# Design review: a minibinder for a Zavarzinia cyclic nucleotide-binding protein

## The starting interface

The starting design was a 94-residue minibinder against a cyclic nucleotide-binding protein from Zavarzinia.

Target sequence: MSLSEDAATLAGVPLFQGVDPARLKLIAFAAERQTVPAGTLLVRQGEAGDAVYVVLSGEASALVDAADGSTIRVGGVPAGTLFGEVALLADVPRTATVKADTEVAVLRLDADLFFDLVQEFPGVGIAVMRELARRLDRSTALLRDRR

Starting binder: MSNEKELKKVTFKFKDLEVSFHVTPEQIEALKSEKPKSFLDVLKILEEVIFGPDVIDVLKAIVRYEQRLQEELAKRLKGEGDSKELEELIKKYQ

Backbone model:
Amino acid sequence: MSLSEDAATLAGVPLFQGVDPARLKLIAFAAERQTVPAGTLLVRQGEAGDAVYVVLSGEASALVDAADGSTIRVGGVPAGTLFGEVALLADVPRTATVKADTEVAVLRLDADLFFDLVQEFPGVGIAVMRELARRLDRSTALLRDRR
Amino acid sequence: MSNEKELKKVTFKFKDLEVSFHVTPEQIEALKSEKPKSFLDVLKILEEVIFGPDVIDVLKAIVRYEQRLQEELAKRLKGEGDSKELEELIKKYQ
């Protein structure tokens, strides 16, 4: 897949909305493209995390192991989704396992690249803040409903 | 230069979350007028947010606070049927 195709995929990610095309190409160039078969664990809950990922194609699932030994699917990870940032930002082990449901292509951004992009490209930082704010609003709403 | 707007540092505090933005006077008036009730509403009002030098620290603060909320949610769902109940609740708000 070409850099232009990778950049076009990134343009569809809500986190990168408003980032200009030239910058999206730079991000796609600097990242590491990986393609994995269905069933692959892209990240494993409890392991140290040193990278974030953007799904270019395919579908994955976020899974969490419960205390009773069961595994809970806590969300889908479709193309255009950023994942793995919690471990880097909160300095904690991976909080979920991400398993490829189909063949999945991702861009891997190591920690240095992720932090450099957020600092160098204000649009990237804003997009990440907006995504995290959406999660915060959802969590707040969930707590209010459980009251 | 002549079109450069004066920016002020505004701090938004929501419980343990404290983040700062450099904003224009127009954005300050919009915040005062619209009285946003959530952090996402603040971001919507600030159309084009101008970073302070600590953007990484802001992102870390948001994630850590979100994690605390998720831990609180998990505690409230604790119990024999909590895995299935939790899964259903997550689907409701996805």

The binder's long helix 3 ran from target Phe115 and Val118, past Leu89, to Leu143 and Arg146. Binder helix 2 lay against the target's helical stretch from Ile126 to Asp137, while helix 4 reached target Ile72, Val74, Leu142 and Asp145.

All structures and binding effects here were computed, not measured. Each candidate carried one or more swaps made on the baseline, meaning the best design so far.

## Helix 3 and its target partners

Within the binder, swapping Gln67 to Val left predicted affinity about the same. Glutamine had rested against target Val86, whereas the shorter valine only grazed Val86 and Ala90. That packing seemed to matter little, and the starting design remained the baseline.

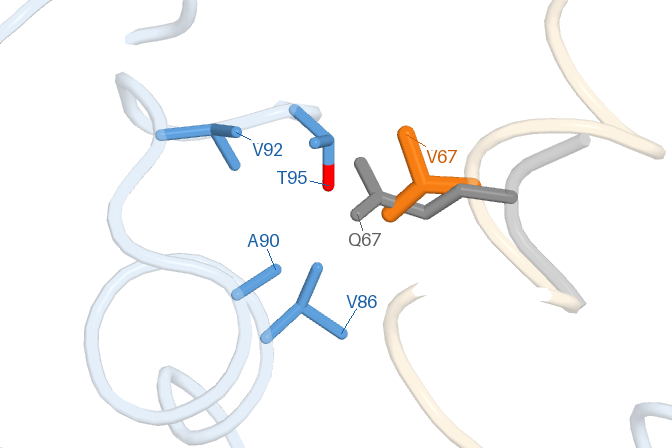
Gln67 to Val, with the old side chain in gray, the new one in orange, and target Val86, Ala90, Val92 and Thr95 in blue. Dashes in these pictures mark polar contacts in a single prediction; some don't hold up in repeat predictions, and the text doesn't count them.

For the Leu69 to Trp candidate, the interface was predicted to bind much as before. Leucine had touched target Leu136, Ser139 and Leu143, but the bulky indole only skimmed Leu136 and Thr140. The binder shifted, and its Glu47 gained a salt bridge to target Arg130, perhaps offsetting the lost packing. The swap was not kept.

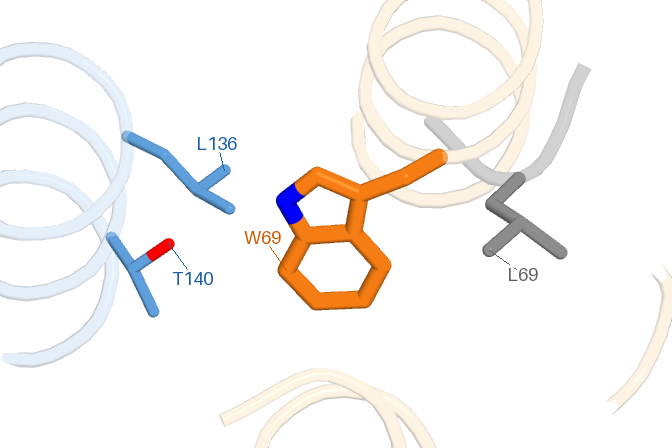
Leu69 to Trp beside target Leu136 and Thr140, with the old binder laid onto the new pose.

As I read the prediction, Val55 to Thr was a non-event for binding. Threonine kept valine's contact with target Val118 and traded Gln119 for Met129. The two side chains share a small, branched shape, which probably made the hydroxyl tolerable. The baseline stood.

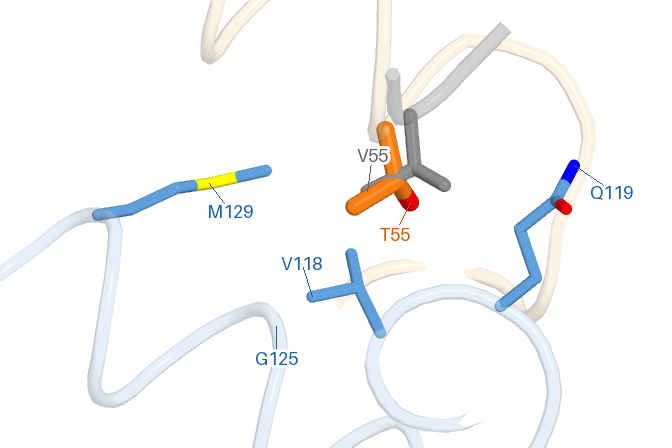
Val55 to Thr among target Val118, Gln119, Gly125 and Met129.

## Helices 2 and 3 and binder strand 2

Swapping Phe39 to Ala and Leu69 to Gly together sharply decreased predicted affinity. Phe39 had leaned on target Ala133, and Leu69 on target Leu136, Ser139 and Leu143. No reliable pose emerged. Both swaps removed nonpolar surface, and glycine tends to loosen a helix, but their effects could not be separated and both were dropped.

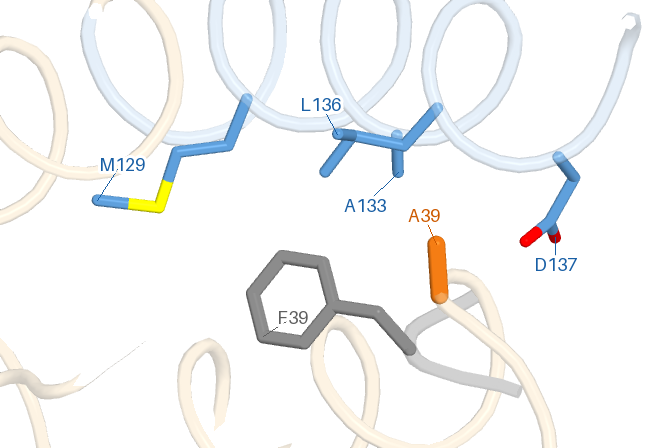
Phe39 to Ala near target Met129, Ala133, Leu136 and Asp137.

With Leu17 to Lys and Lys60 to Glu, the interface was predicted to bind far worse. Leu17, on strand 2, had only brushed target Leu136, while Lys60 had lain against target Leu89. The candidate could not be placed with confidence and was set aside. A charge at 17 may have disturbed the binder's fold, or glutamate may have covered target Leu89 less well than lysine's long carbon chain.

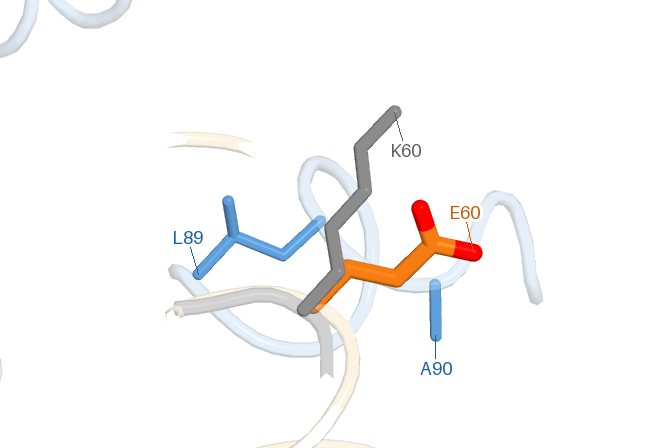
Lys60 to Glu beside target Leu89 and Ala90.

I read Leu43 to Asp with Val63 to Arg as a large loss for modelled binding. Leu43 had met target Met129 and Arg130, and Val63 had nestled among target Val86, Leu89 and Leu132. Burying charges in these places would likely be costly, though there was no trustworthy pose to confirm it. Neither swap went forward.

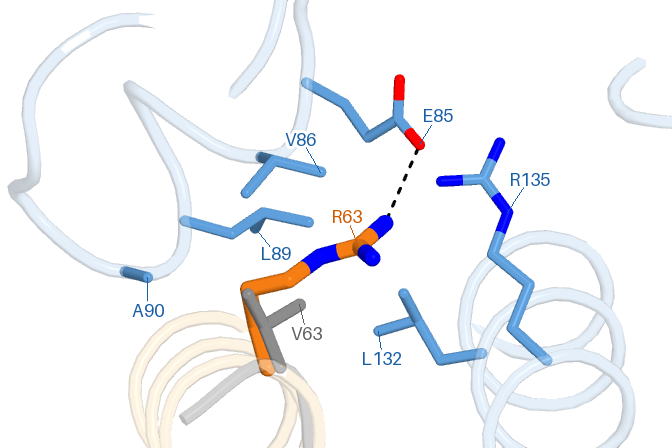
Val63 to Arg among target Glu85, Val86, Leu89, Leu132 and Arg135.

Changing Glu47 to Phe and Gln67 to Lys greatly lowered the binder's computed affinity. In the baseline, Glu47 made a backbone hydrogen bond with target Arg130, and Gln67 touched target Val86. The new arrangement was too uncertain to explain the loss, and the pair was discarded.

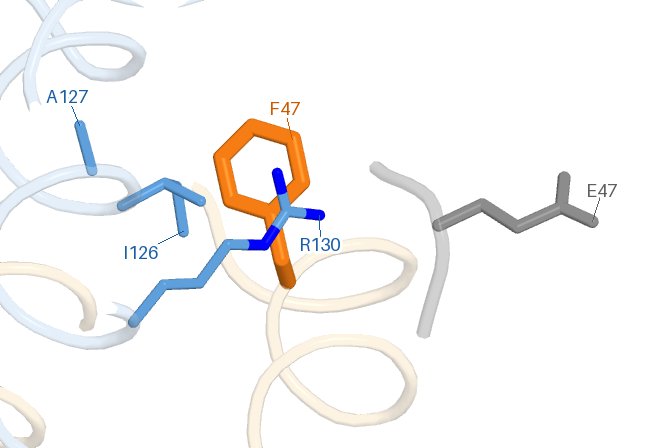
Glu47 to Phe near target Ile126, Ala127 and Arg130, with the variant laid onto the earlier pose.

## Helix 4 and the central contacts

For the Tyr93 to Trp candidate, the interface was expected to bind worse. Tyrosine had packed against target Leu142 and Asp145 and hydrogen-bonded to the latter. Tryptophan kept Leu142 and reached target Val74 and Arg138 but gave up Asp145. The new packing apparently did not repay the lost hydrogen bond, so tyrosine stayed.

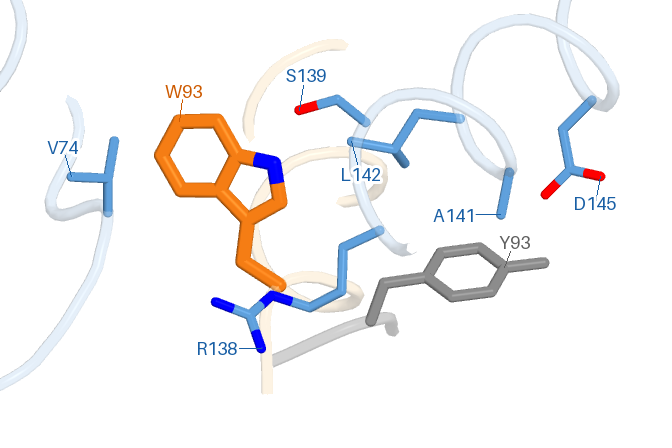
Tyr93 to Trp among target Val74, Arg138, Leu142 and Asp145.

To my eye, Leu59 to Phe with Leu69 to Met was a loss for predicted binding. Leu59 had sat among target Leu89, Val118, Val128 and Met129, and Leu69 along target Leu136, Ser139 and Leu143. A rigid ring may have crowded the first site, but the pose was uncertain and neither swap was tested alone. Both leucines remained.

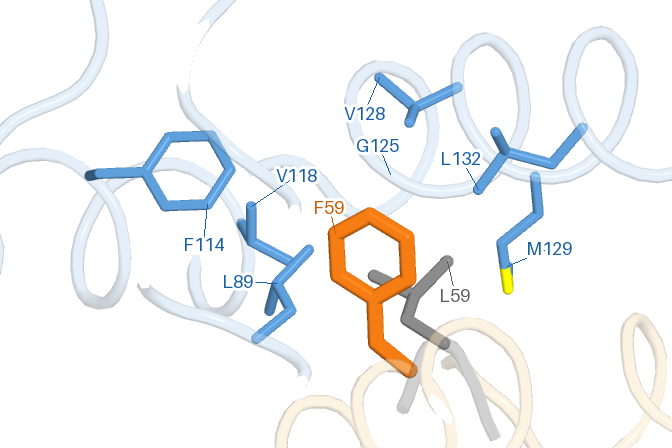
Leu59 to Phe among target Leu89, Val118, Val128 and Met129.

Within the binder, Glu85 to Ile did not appreciably alter computed affinity. Both side chains made only glancing contact with target Arg146, which suggested that this position contributed little to the interface. The baseline was unchanged.

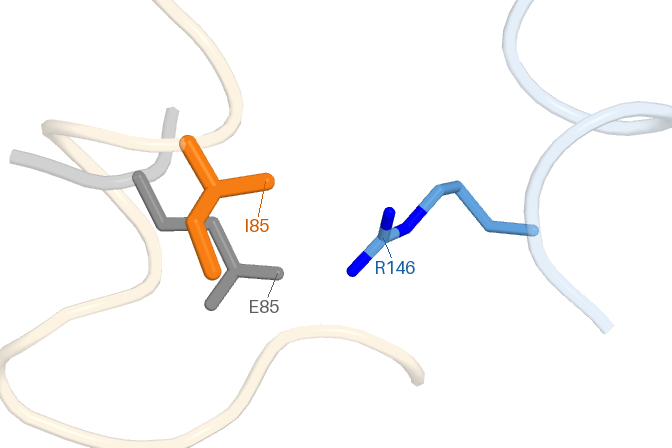
Binder Glu85 to Ile beside target Arg146.

With Leu43 to Asp and Leu77 to Trp, the modelled interface bound far worse. Leu43 had contacted target Met129 and Arg130, and Leu77 target Arg146. This candidate had no dependable pose and was dropped. Aspartate at 43 had now appeared in two large losses, which made it a suspect without isolating it.

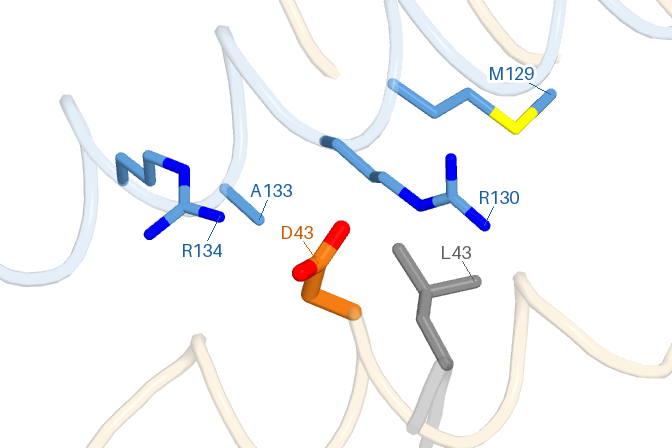
Leu43 to Asp near target Met129, Arg130, Ala133 and Arg134.

I took Glu47 to Phe with Glu66 to Arg as a large loss for predicted binding. Glu47 had made its backbone hydrogen bond with target Arg130, while Glu66 had lain against target Arg135 and Leu136 and hydrogen-bonded to Ser139. An arginine next to target Arg135 might be repelled, but the pose was unresolved and Phe47 could equally have been responsible. The starting design was still the baseline.

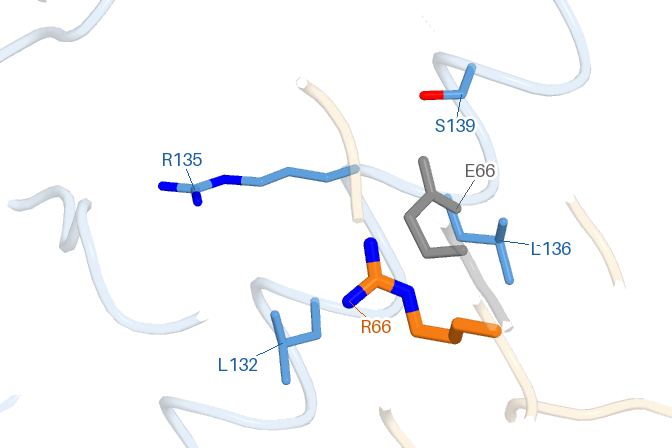
Glu66 to Arg among target Leu132, Arg135, Leu136 and Ser139.

## Along the target's C-terminal helix

Swapping Glu47 to Arg increased the binder's predicted affinity, and this candidate became the baseline. The backbone hydrogen bond with target Arg130 disappeared, and arginine only grazed target Gly123 and Ile126, so its own contacts did not explain the gain. Elsewhere, binder Phe14 and Lys15 settled against target Leu136, and Lys15 formed a salt bridge with target Asp137. The benefit may have come from how the binder sat as a whole.

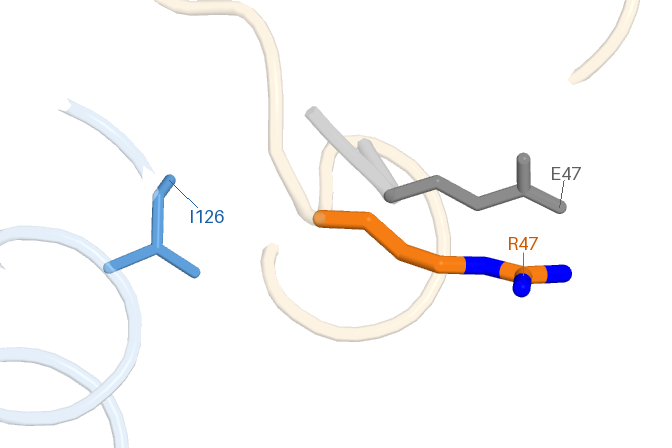
Glu47 to Arg beside target Ile126, with the old binder laid onto the new pose.

For the candidate with Lys15 to Gly and Gln67 to Glu, predicted binding was about level with the Arg47 baseline. Glycine gave up lysine's contacts with target Leu136 and Asp137, and position 67 moved from target Val86 to Val92. Either the Lys15 salt bridge was dispensable or other changes made up for it. Neither swap was kept.

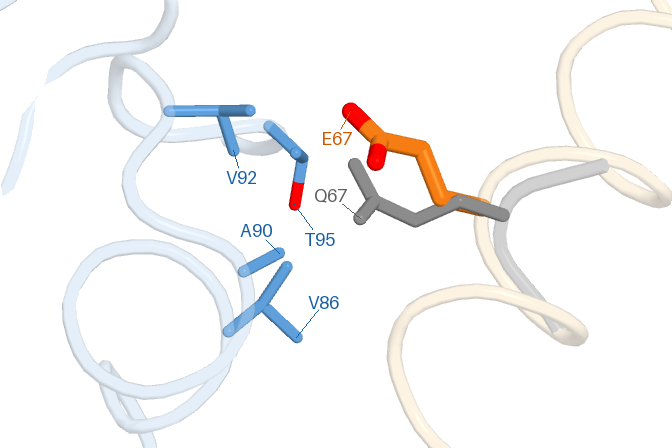
Gln67 to Glu near target Val86, Ala90, Val92 and Thr95.

The way I saw it, Val55 to Met was a large loss for computed binding. Methionine touched target Val118, Gly125 and Met129, just as valine did in this baseline, so the local contacts offered no explanation. Binder Phe14 and Lys15 lost their hold on the target, perhaps because the longer side chain altered the overall fit. That would agree with the earlier tolerance of compact threonine. Valine stayed.

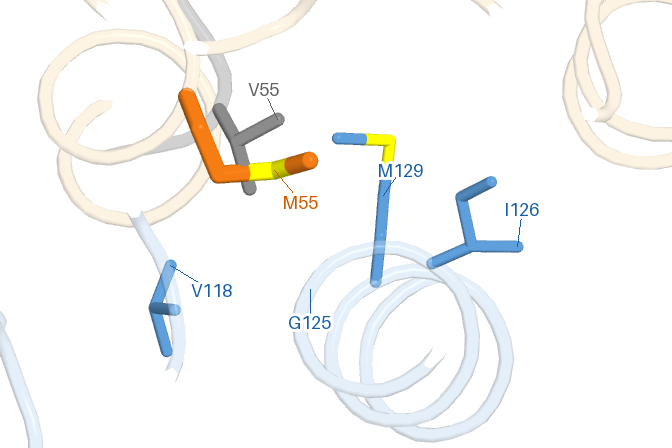
Val55 to Met among target Val118, Gly125, Ile126 and Met129.

Together, Arg64 to Tyr and Glu72 to Phe sharply reduced modelled affinity. Tyrosine lost arginine's contact with target Ala90, while phenylalanine touched target Leu143 as glutamate had. Binder Arg76 lost its packing against Leu143, and binder Ser83 came away from target Ser70 and Ile72. The rings may have unsettled helices 3 and 4, though neither could be blamed alone. Both were dropped.

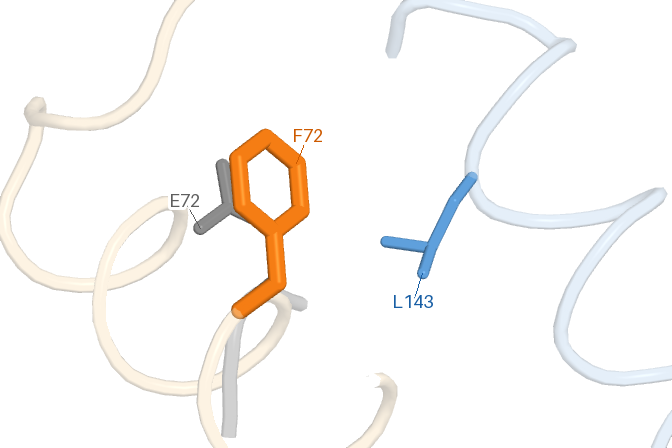
Glu72 to Phe beside target Leu143.

With Leu43 to Ala and Arg47 to Glu, the interface was predicted to bind far better, and this became the baseline. Alanine kept leucine's contacts with target Met129 and Arg130. Where arginine had made only light contact, the restored Glu47 packed against target Ile126 and formed a salt bridge with Arg130. Binder Phe39 gained packing on target Leu136 and Asp137 and a backbone hydrogen bond with Asp137, while binder Phe14 and Lys15 let go of that patch. A smaller residue at 43 plausibly allowed helix 2 to sit more snugly.

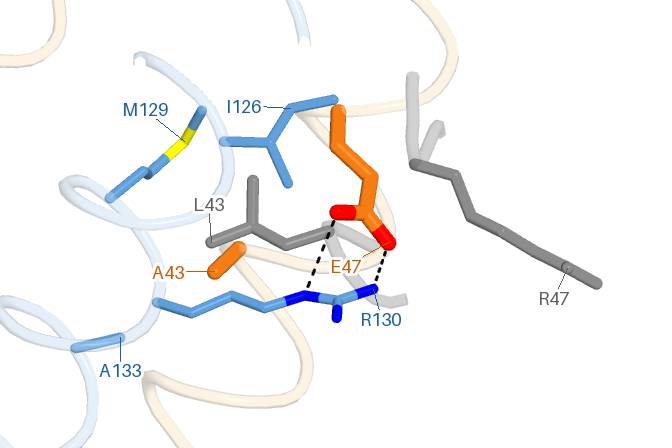
Leu43 to Ala and Arg47 to Glu against target Ile126, Met129, Arg130 and Ala133.

I judged Glu47 to Phe, made alone on the Ala43 baseline, a large loss for predicted binding. The ring kept contact with target Ile126 and reached Met129, but the salt bridge to target Arg130 vanished, as did binder Ala43's packing on that arginine. New polar contacts elsewhere, including binder Glu80 with target Arg146, evidently did not compensate. Glutamate was retained.

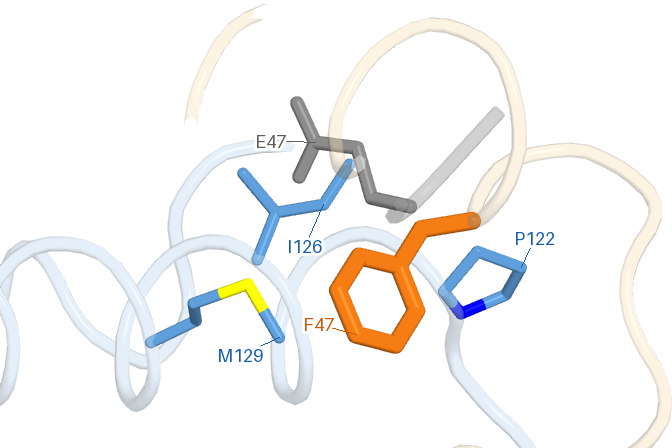
Glu47 to Phe near target Pro122, Ile126 and Met129, with the old binder laid onto the new pose.

## The interface as a whole

The best design was the candidate carrying Ala43 and the restored Glu47.

Final binder: MSNEKELKKVTFKFKDLEVSFHVTPEQIEALKSEKPKSFLDVAKILEEVIFGPDVIDVLKAIVRYEQRLQEELAKRLKGEGDSKELEELIKKYQ

Its interface was modelled with confidence, and it was predicted to bind far better than the start. Because position 47 had returned to glutamate, Leu43 to Ala was the only net swap and accounted for the gain over the starting design.

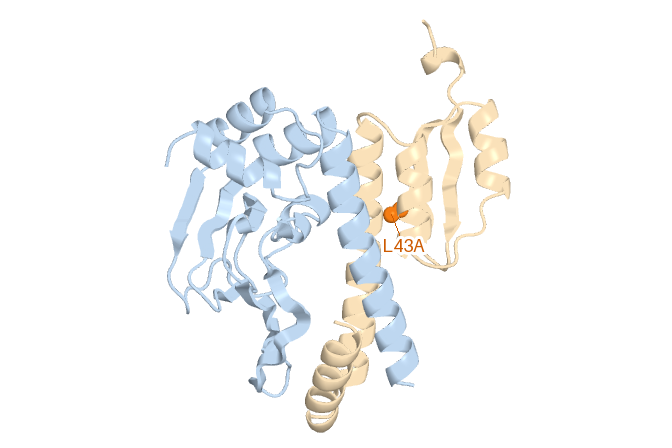
The whole final complex, with the target in pale blue, the binder in pale orange and the side chain from Leu43 to Ala as orange spheres.

The predictions favored a nonpolar face on binder helix 3. Val55, Ile56, Leu59, Ile62 and Val63 covered the target patch around Leu89, Val118, Met129 and Leu132, and binder Leu73 met target Leu142 and Leu143, although several of these positions were never varied. Position 55 suited a compact side chain, valine or threonine. On helix 4, Tyr93, with its hydrogen bond to target Asp145, was preferred to tryptophan. Binder positions 67, 69 and 85 each tolerated a single swap without gain.

On binder helix 2, the predictions favored small Ala43 against target Met129 and Arg130, flanked by Phe39 on target Ala133, Leu136 and Asp137 and by a charged residue at 47. The choice of charge seemed to depend on context: arginine beat glutamate alongside Leu43, while the best design paired glutamate with Ala43, where arginine was never tried.

The swaps that the predictions most clearly argued against were methionine at binder position 55, phenylalanine at 47 and tryptophan at 93. Paired swaps gave less certain grounds to avoid charges at 17, 43 and 63, charge reversals at 60 and 66, aromatic rings at 59, 64 and 72, and trimming 39 and 69 together.